# Side-chain preferences of a minibinder against a prefoldin subunit

A lone histidine marks the largely helical site considered here on a prefoldin subunit, with a phenylalanine and two arginines just beyond it. The binder is a 94-residue miniprotein whose second and third helices face this surface.

Target sequence: MRTTGERMDNMEQLQVVVNEVQSARQQLANLRAQVLELETTLESVKTQPADLALHQQMGGVMVEVSDREALVKELDQTLKALKEHLERFAGREAELLATYDQLKQMLSGSENA

Starting binder: MSRKEELIAKFARALLRFAEAIERFRNGDTDLTTYRDVVPALIEAHDAFFDVLRAGRDEGDGESGRLRRELTSAFNELQEAYQEIFLRFILRRR

Structure prediction before any mutation:
């Protein structure tokens, strides 16, 4: 009775690739938004370096380094990693789009009814 | 274990790590340090996602395509959950 052979439907194959392209684009948009929001937040935090400058002692060693400064530095490193990944992810999305175009050309050439 | 099966397993494991990191971020340690710990998991999931996409096409039967679609769907859901938590965290800090 199981004669519903799972014949690879050209439309089903194209739908899978379309879903993957849409997913990659959504993830890229989310990543861009995250980078922007983090950049904005870090700039807000960085606009108060005057407190750290006032703690630099004349003739003495800096006694306490703010945990805030260390945290901001770690987040700045994280932001740089996200930006590098964003560039790489955009390149991989372009590769996915090229694959989609190839599949679309193959399916147009062998029109499925 | 085939190479495609290994890549799919790697993607599934990366999604589990991402989900765990999101859950810790959501459940009580929503600070900048906890957010930083989520980022490597996100990056690993993105890389595993594309590795599966590039490797998993030649089977052509519905089983392989269905599995890729299900994992991609789960990834999208995790991304949405993460984005909502991230936006609440950032808006609170402004």
């Amino acid at each position: 009775m199981r004669t519903t052979g799972e014949r690879m439907d050209n439309m089903e194959q194209l739908q899978v690739v379309v879903n993957e392209v849409q997913s990659a684009r959504q993830q890229l948009a989310n990543l861009r938004a995250q980078v922007l929001e983090l950049e904005t937040t870090l700039e807000s935090v960085k606009t108060q370096p005057a407190d750290l400058a006032l703690h630099q002692q004349m003739g003495g060693v800096m006694v306490e380094v703010s945990d805030r400064e260390a945290l901001v530095k770690e987040l700045d490193q994280t932001l740089k990693a996200l930006k590098e990944h964003l560039e790489r992810f955009a390149g991989r999305e372009a590769e996915l789009l090229a694959t989609y175009d190839q599949l679309k050309q193959m399916l147009s050439g062998s029109e499925n009814a | 274990m085939s190479r495609k099966e290994e890549l799919i397993a790697k993607f599934a494991r990366a999604l589990l790590r991402f989900a765990e990191a999101i859950e810790r971020f959501r459940n009580g340690d929503t600070d900048l340090t906890t957010y930083r710990d989520v980022v490597p998991a996100l990056i690993e999931a993105h890389d595993a996602f594309f590795d599966v996409l590039r490797a998993g096409r030649d089977e052509g039967d519905g089983e392989s395509g269905r599995l890729r679609r299900e994992l991609t769907s789960a990834f999208n859901e995790l991304q949405e959950a993460y984005q909502e938590i991230f936006l609440r965290f950032i808006l609170r800090r402004r």

Every structure is modelled, and every verdict on binding comes from a computed interface score, not a measurement. Each variant is made from, and compared with, the incumbent, the best design so far.

## The arginine patch and the outer helix

The first variant, D47→R, replaces a binder aspartate that forms salt bridges with target R88 and R92. The predicted loss is large. No reliable pose emerges, plausibly because a positive charge now faces the arginines.

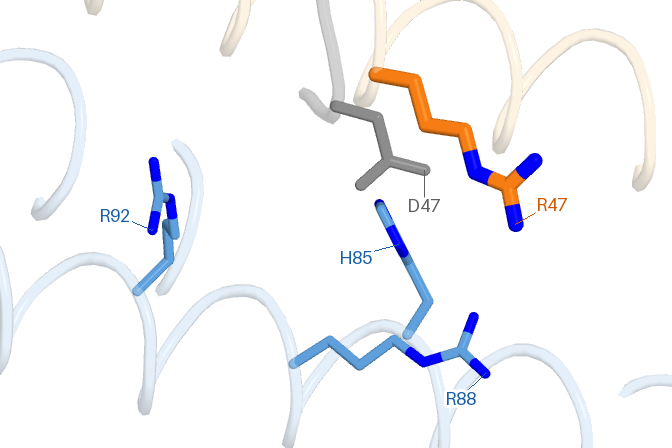
D47→R beside target H85, R88 and R92, with the old side chain gray, the new one orange and target residues blue. Here and below, any dashes link polar atoms that lie close in one sampled model; the discussion ignores those that don't recur across predictions.

E6→K reverses a charge on the binder's first helix, which has no stable target contact at this position. The score is essentially unchanged. The lysine also stays clear of the target, which probably explains the indifference.

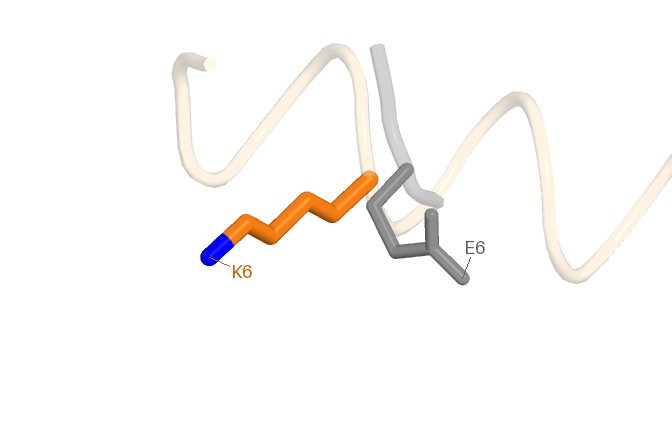
E6→K, with no target residue near enough to draw.

## Polar contacts along the site

Binder F86 rests against target Q34 and E37, and F86→Y adds a hydroxyl to it. This is expected to hurt. The tyrosine stays on Q34 and hydrogen-bonds to its backbone, while binder H46 gains target L31, but the packing on E37 disappears. The new bond may not repay that loss.

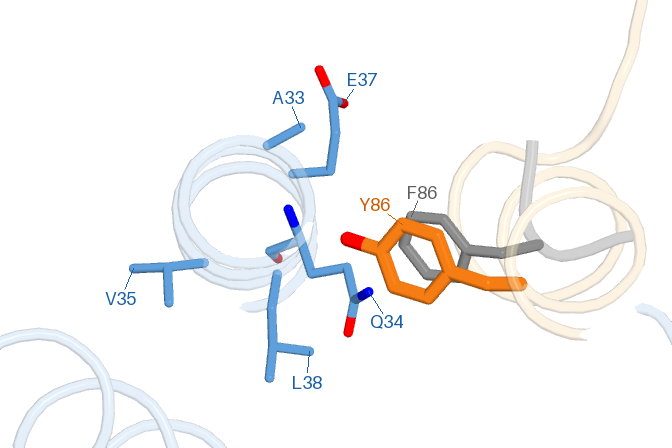
F86→Y beside target Q34, E37 and L38.

D51→E lengthens the binder acid paired with target R92. The variant is inferior by the score. Although binder R57 picks up target V16, the glutamate holds no lasting contact, suggesting that the salt bridge depends on length as well as charge.

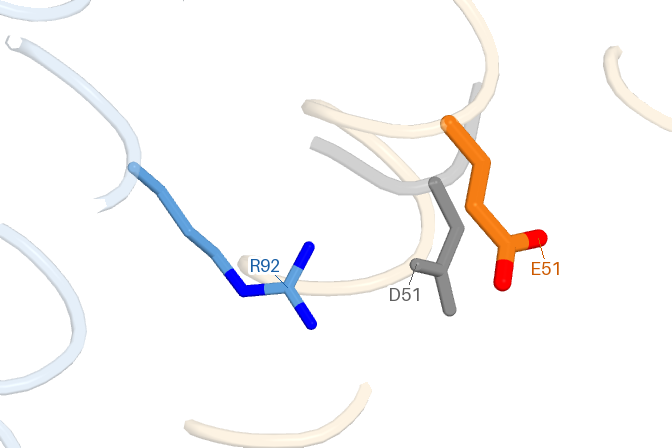
D51→E beside target R92.

N76→S shortens a binder side chain that hydrogen-bonds to target S23 and Q27. The result is a predicted loss. Serine only grazes S23, apparently too short to replace the amide, and new packing of binder F49 on target Q27 does not compensate.

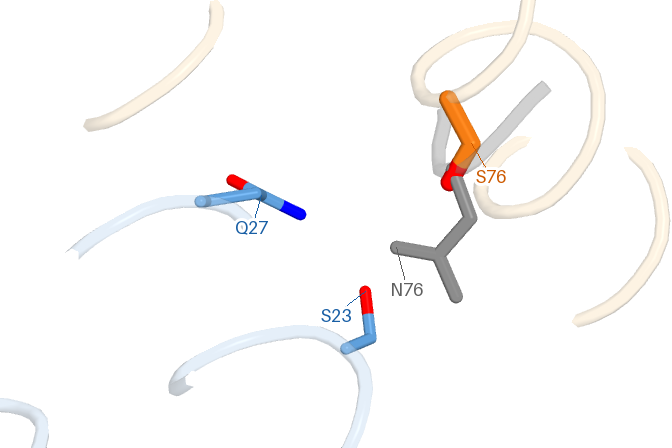
N76→S beside target S23 and Q27.

## The histidine and the aromatic flank

Binder I43 lies against target H85, and I43→S makes it small and polar. The predicted gain is large, and this variant becomes the incumbent. Serine still packs on H85 and now hydrogen-bonds to both H85 and target R88, while binder I90 gains target L38. A hydroxyl probably satisfies polar groups that isoleucine could only cover.

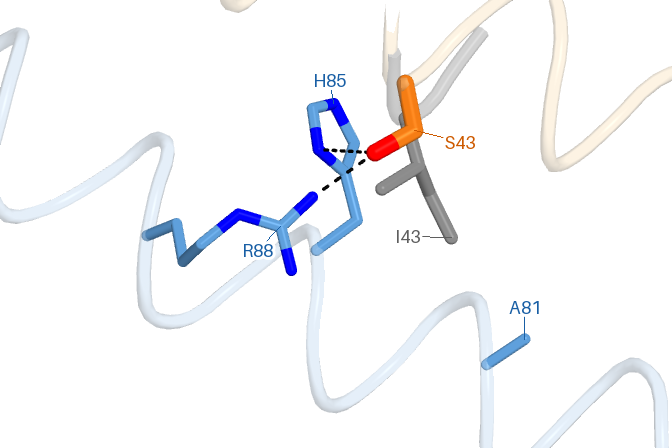
I43→S beside target A81, H85 and R88.

The next variant combines F75→W and Y82→H. Binder F75 packs on target Q27 and F89, while binder Y82 lies on target Q34 and hydrogen-bonds to it. The pair is predicted to be severely damaging. Tryptophan retains only Q27, histidine scarcely reaches Q34, and the binder shifts, losing its S43 bond to target R88 and its F86 packing on target L38. Either change in ring size could be responsible.

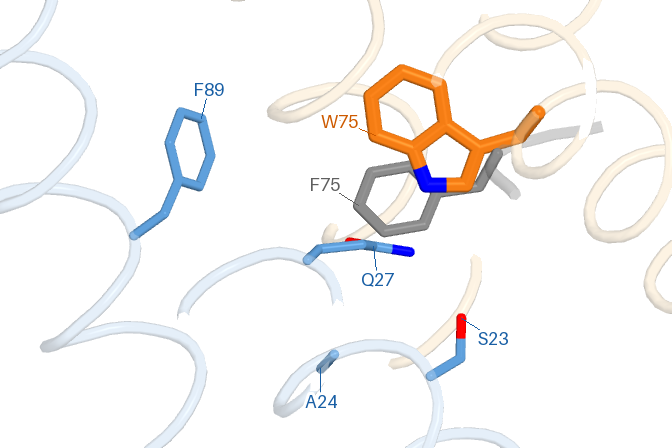
F75→W beside target S23, A24, Q27 and F89.

## The end of helix 2 and its surroundings

R54→H and R57→S together remove two binder arginines. R54 pairs with target E95 but sits near the like charge of target R92, and R57 leans on target T99. The variant is far inferior by the score. Histidine only brushes R92 and E95, and serine only brushes target Q13. The lost contacts seem to outweigh any relief of repulsion, though the two mutations cannot be separated.

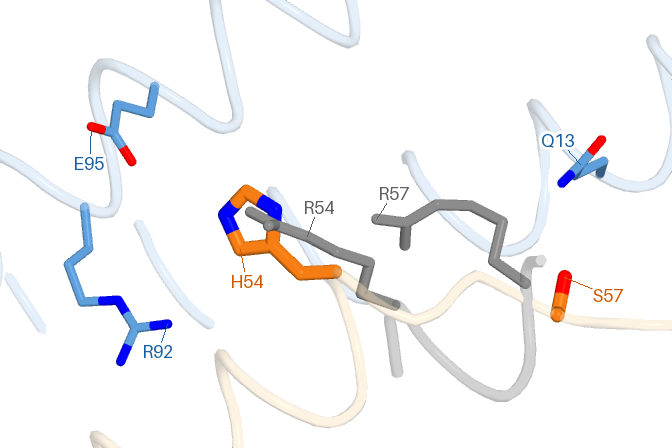
R54→H and R57→S near target Q13, R92 and E95, with the old binder laid onto the new pose.

L42→Q and D58→V alter binder residues with only glancing contacts, L42 with target L31 and H85, and D58 with target R7. The combination is predicted to be neutral and is not kept. In a shifted pose, glutamine hydrogen-bonds to target Q34 and valine skims Q13. Binder R93 and R94 reach target T41, and the R93 backbone bonds to target Q48, but binder Y82 leaves Q34 and F86 leaves L38. These changes may simply cancel.

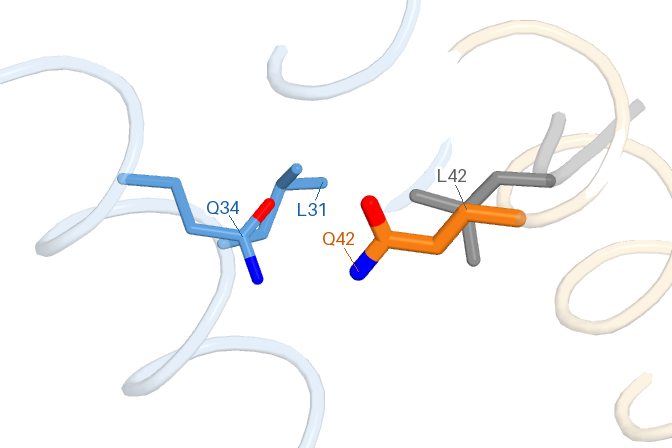
L42→Q beside target L31 and Q34.

D51→W puts a bulky ring in place of the binder aspartate bridging to target R92. It is expected to hurt badly, and no dependable pose is found. Together with the glutamate result, this suggests a position that needs a short acid.

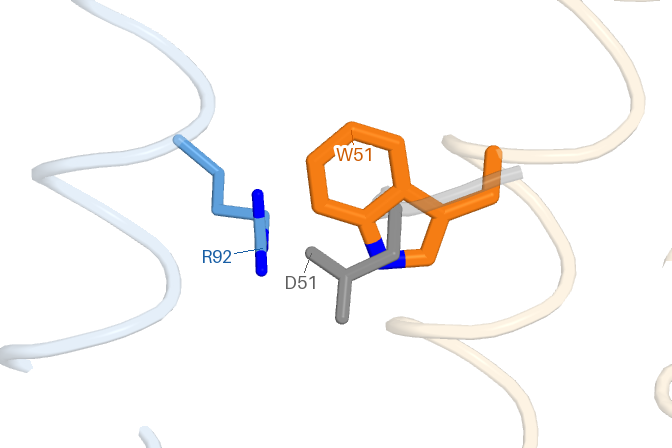
D51→W beside target R92.

## The tip of helix 3

The binder's own R92 has no persistent target contact, and R92→Q removes its charge. The mutation is predicted to be tolerated, without displacing the incumbent. Glutamine likewise stays off the target, and a new salt bridge from binder R57 to target E20 brings no evident benefit.

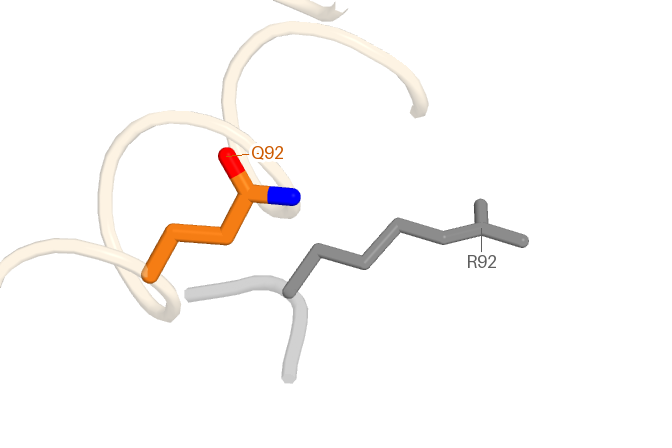
Binder R92→Q, with the old binder laid onto the new pose and no target residue near enough to draw.

Its neighbour R93 also lacks a stable contact, and R93→I makes it hydrophobic. This variant is superior by the score and takes over as incumbent. Isoleucine packs on target T41, L71 and L75, a largely nonpolar patch that likely suits a branched hydrocarbon better than a flexible, charged chain.

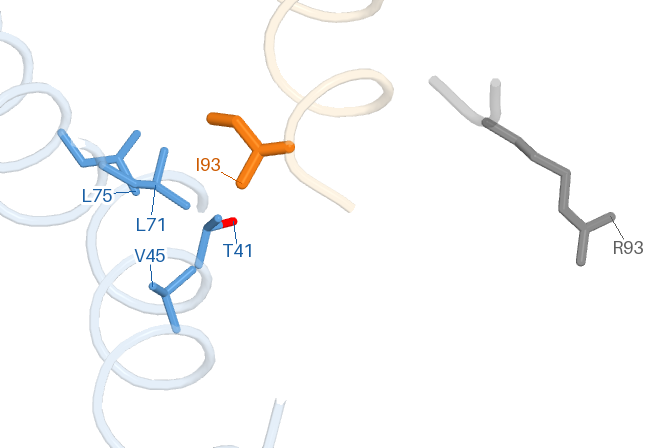
R93→I beside target T41, V45, L71 and L75, with the old binder laid onto the new pose.

## The face and edge of helix 2

F50→W enlarges the binder ring seated among target A24, F89, R92 and L96. A large predicted loss follows. Tryptophan keeps F89 and R92 but trades A24 and L96 for E95, and binder F49 moves onto A24. The pose shifts, breaking contacts from binder G60, R68 and R94 to target M8, V16 and E37, respectively. The pocket appears too small for an indole.

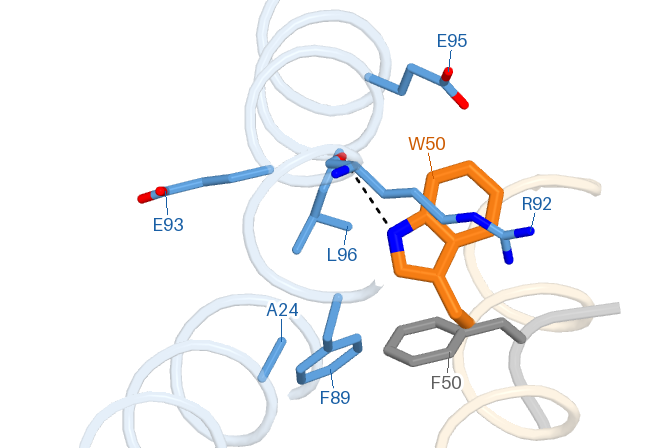
F50→W among target A24, F89, R92, E95 and L96.

H46→D is paired with G56→L. Binder H46 packs on target Q27, H85 and F89 and hydrogen-bonds to H85, whereas G56 makes no lasting contact. The pair is predicted to be advantageous, and both mutations pass into the incumbent. Aspartate gives up Q27 but keeps the other interactions. Binder L42 gains target H85, while binder L53 and R94 lose contacts with target L96 and T41. An acid may suit the histidine, or leucine, which stays off the target, may steady the helix. Neither is tested alone.

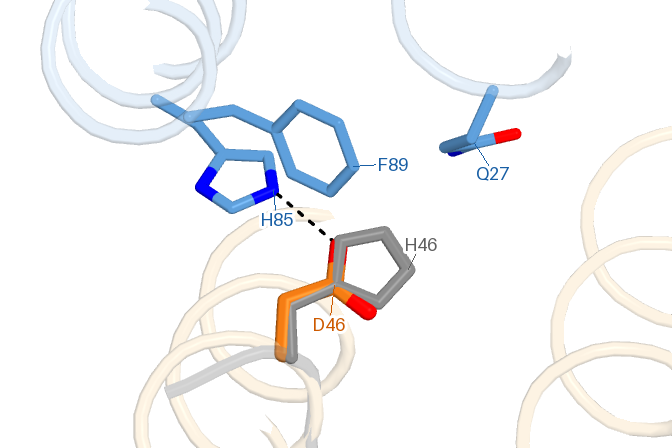
H46→D beside target Q27, H85 and F89.

D58→E extends a binder acid that just grazes target R7. The score hardly moves, and the incumbent stands. Glutamate is equally marginal there, consistent with a peripheral position that also accepted valine in an earlier pair.

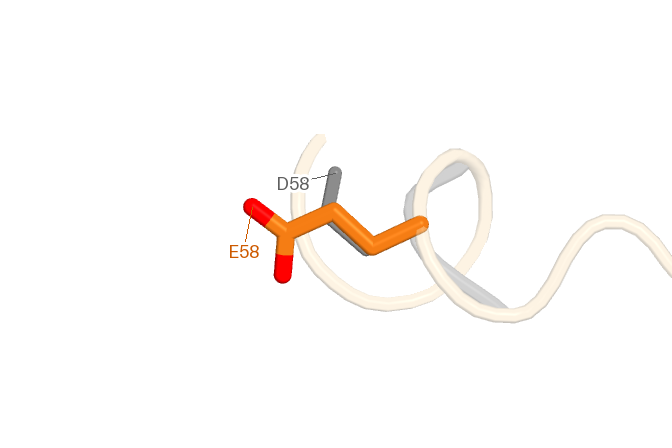
D58→E, with no target residue near enough to draw.

Y35→K and D46→N alter a binder tyrosine resting on target T78 and the aspartate beside target H85 and F89. Together they give a predicted loss. Asparagine preserves the aspartate's contacts, while lysine leaves T78 and hydrogen-bonds to target Q56. Binder L32 gains target E74, and binder F89 loses target L75. The cost could lie in the missing ring, the missing negative charge, or both.

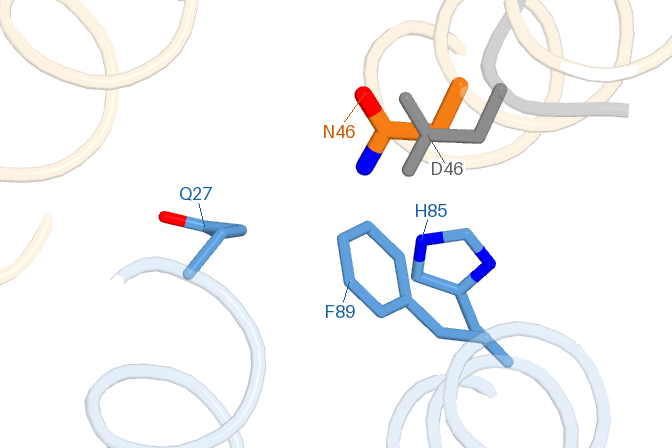
D46→N beside target Q27, H85 and F89.

## What the target wants

The best design carries I43→S, H46→D, G56→L and R93→I. It is far superior to the start by the score, with a confidently predicted interface.

Final binder: MSRKEELIAKFARALLRFAEAIERFRNGDTDLTTYRDVVPALSEADDAFFDVLRALRDEGDGESGRLRRELTSAFNELQEAYQEIFLRFILRIR

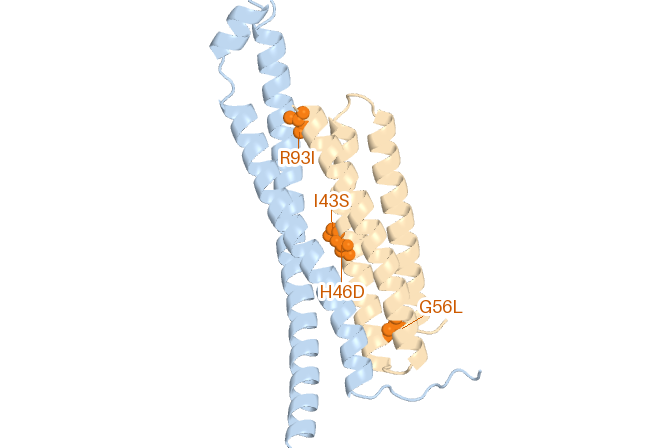
The final complex, with the target pale blue, the binder pale orange and side chains that differ from the start as orange spheres.

The predictions favor compact polar residues around target H85, R88 and R92: serine at binder position 43, aspartate at 47 and 51, and, less certainly, aspartate at 46. They favor phenylalanine at binder 50, against target A24, F89 and L96, and a branched hydrophobe at binder 93, against target T41, L71 and L75.

Along target S23 to E37, they favor keeping binder N76 and F86. Binder Y35, R54, R57, F75 and Y82 also seem worth retaining, although each is changed only in a pair. Binder positions 6, 58 and 92 appear permissive.

The changes predicted to be damaging include a positive charge at binder 47, a longer or bulkier side chain at 51, a larger ring at 50, a shorter side chain at 76, and an added hydroxyl at 86.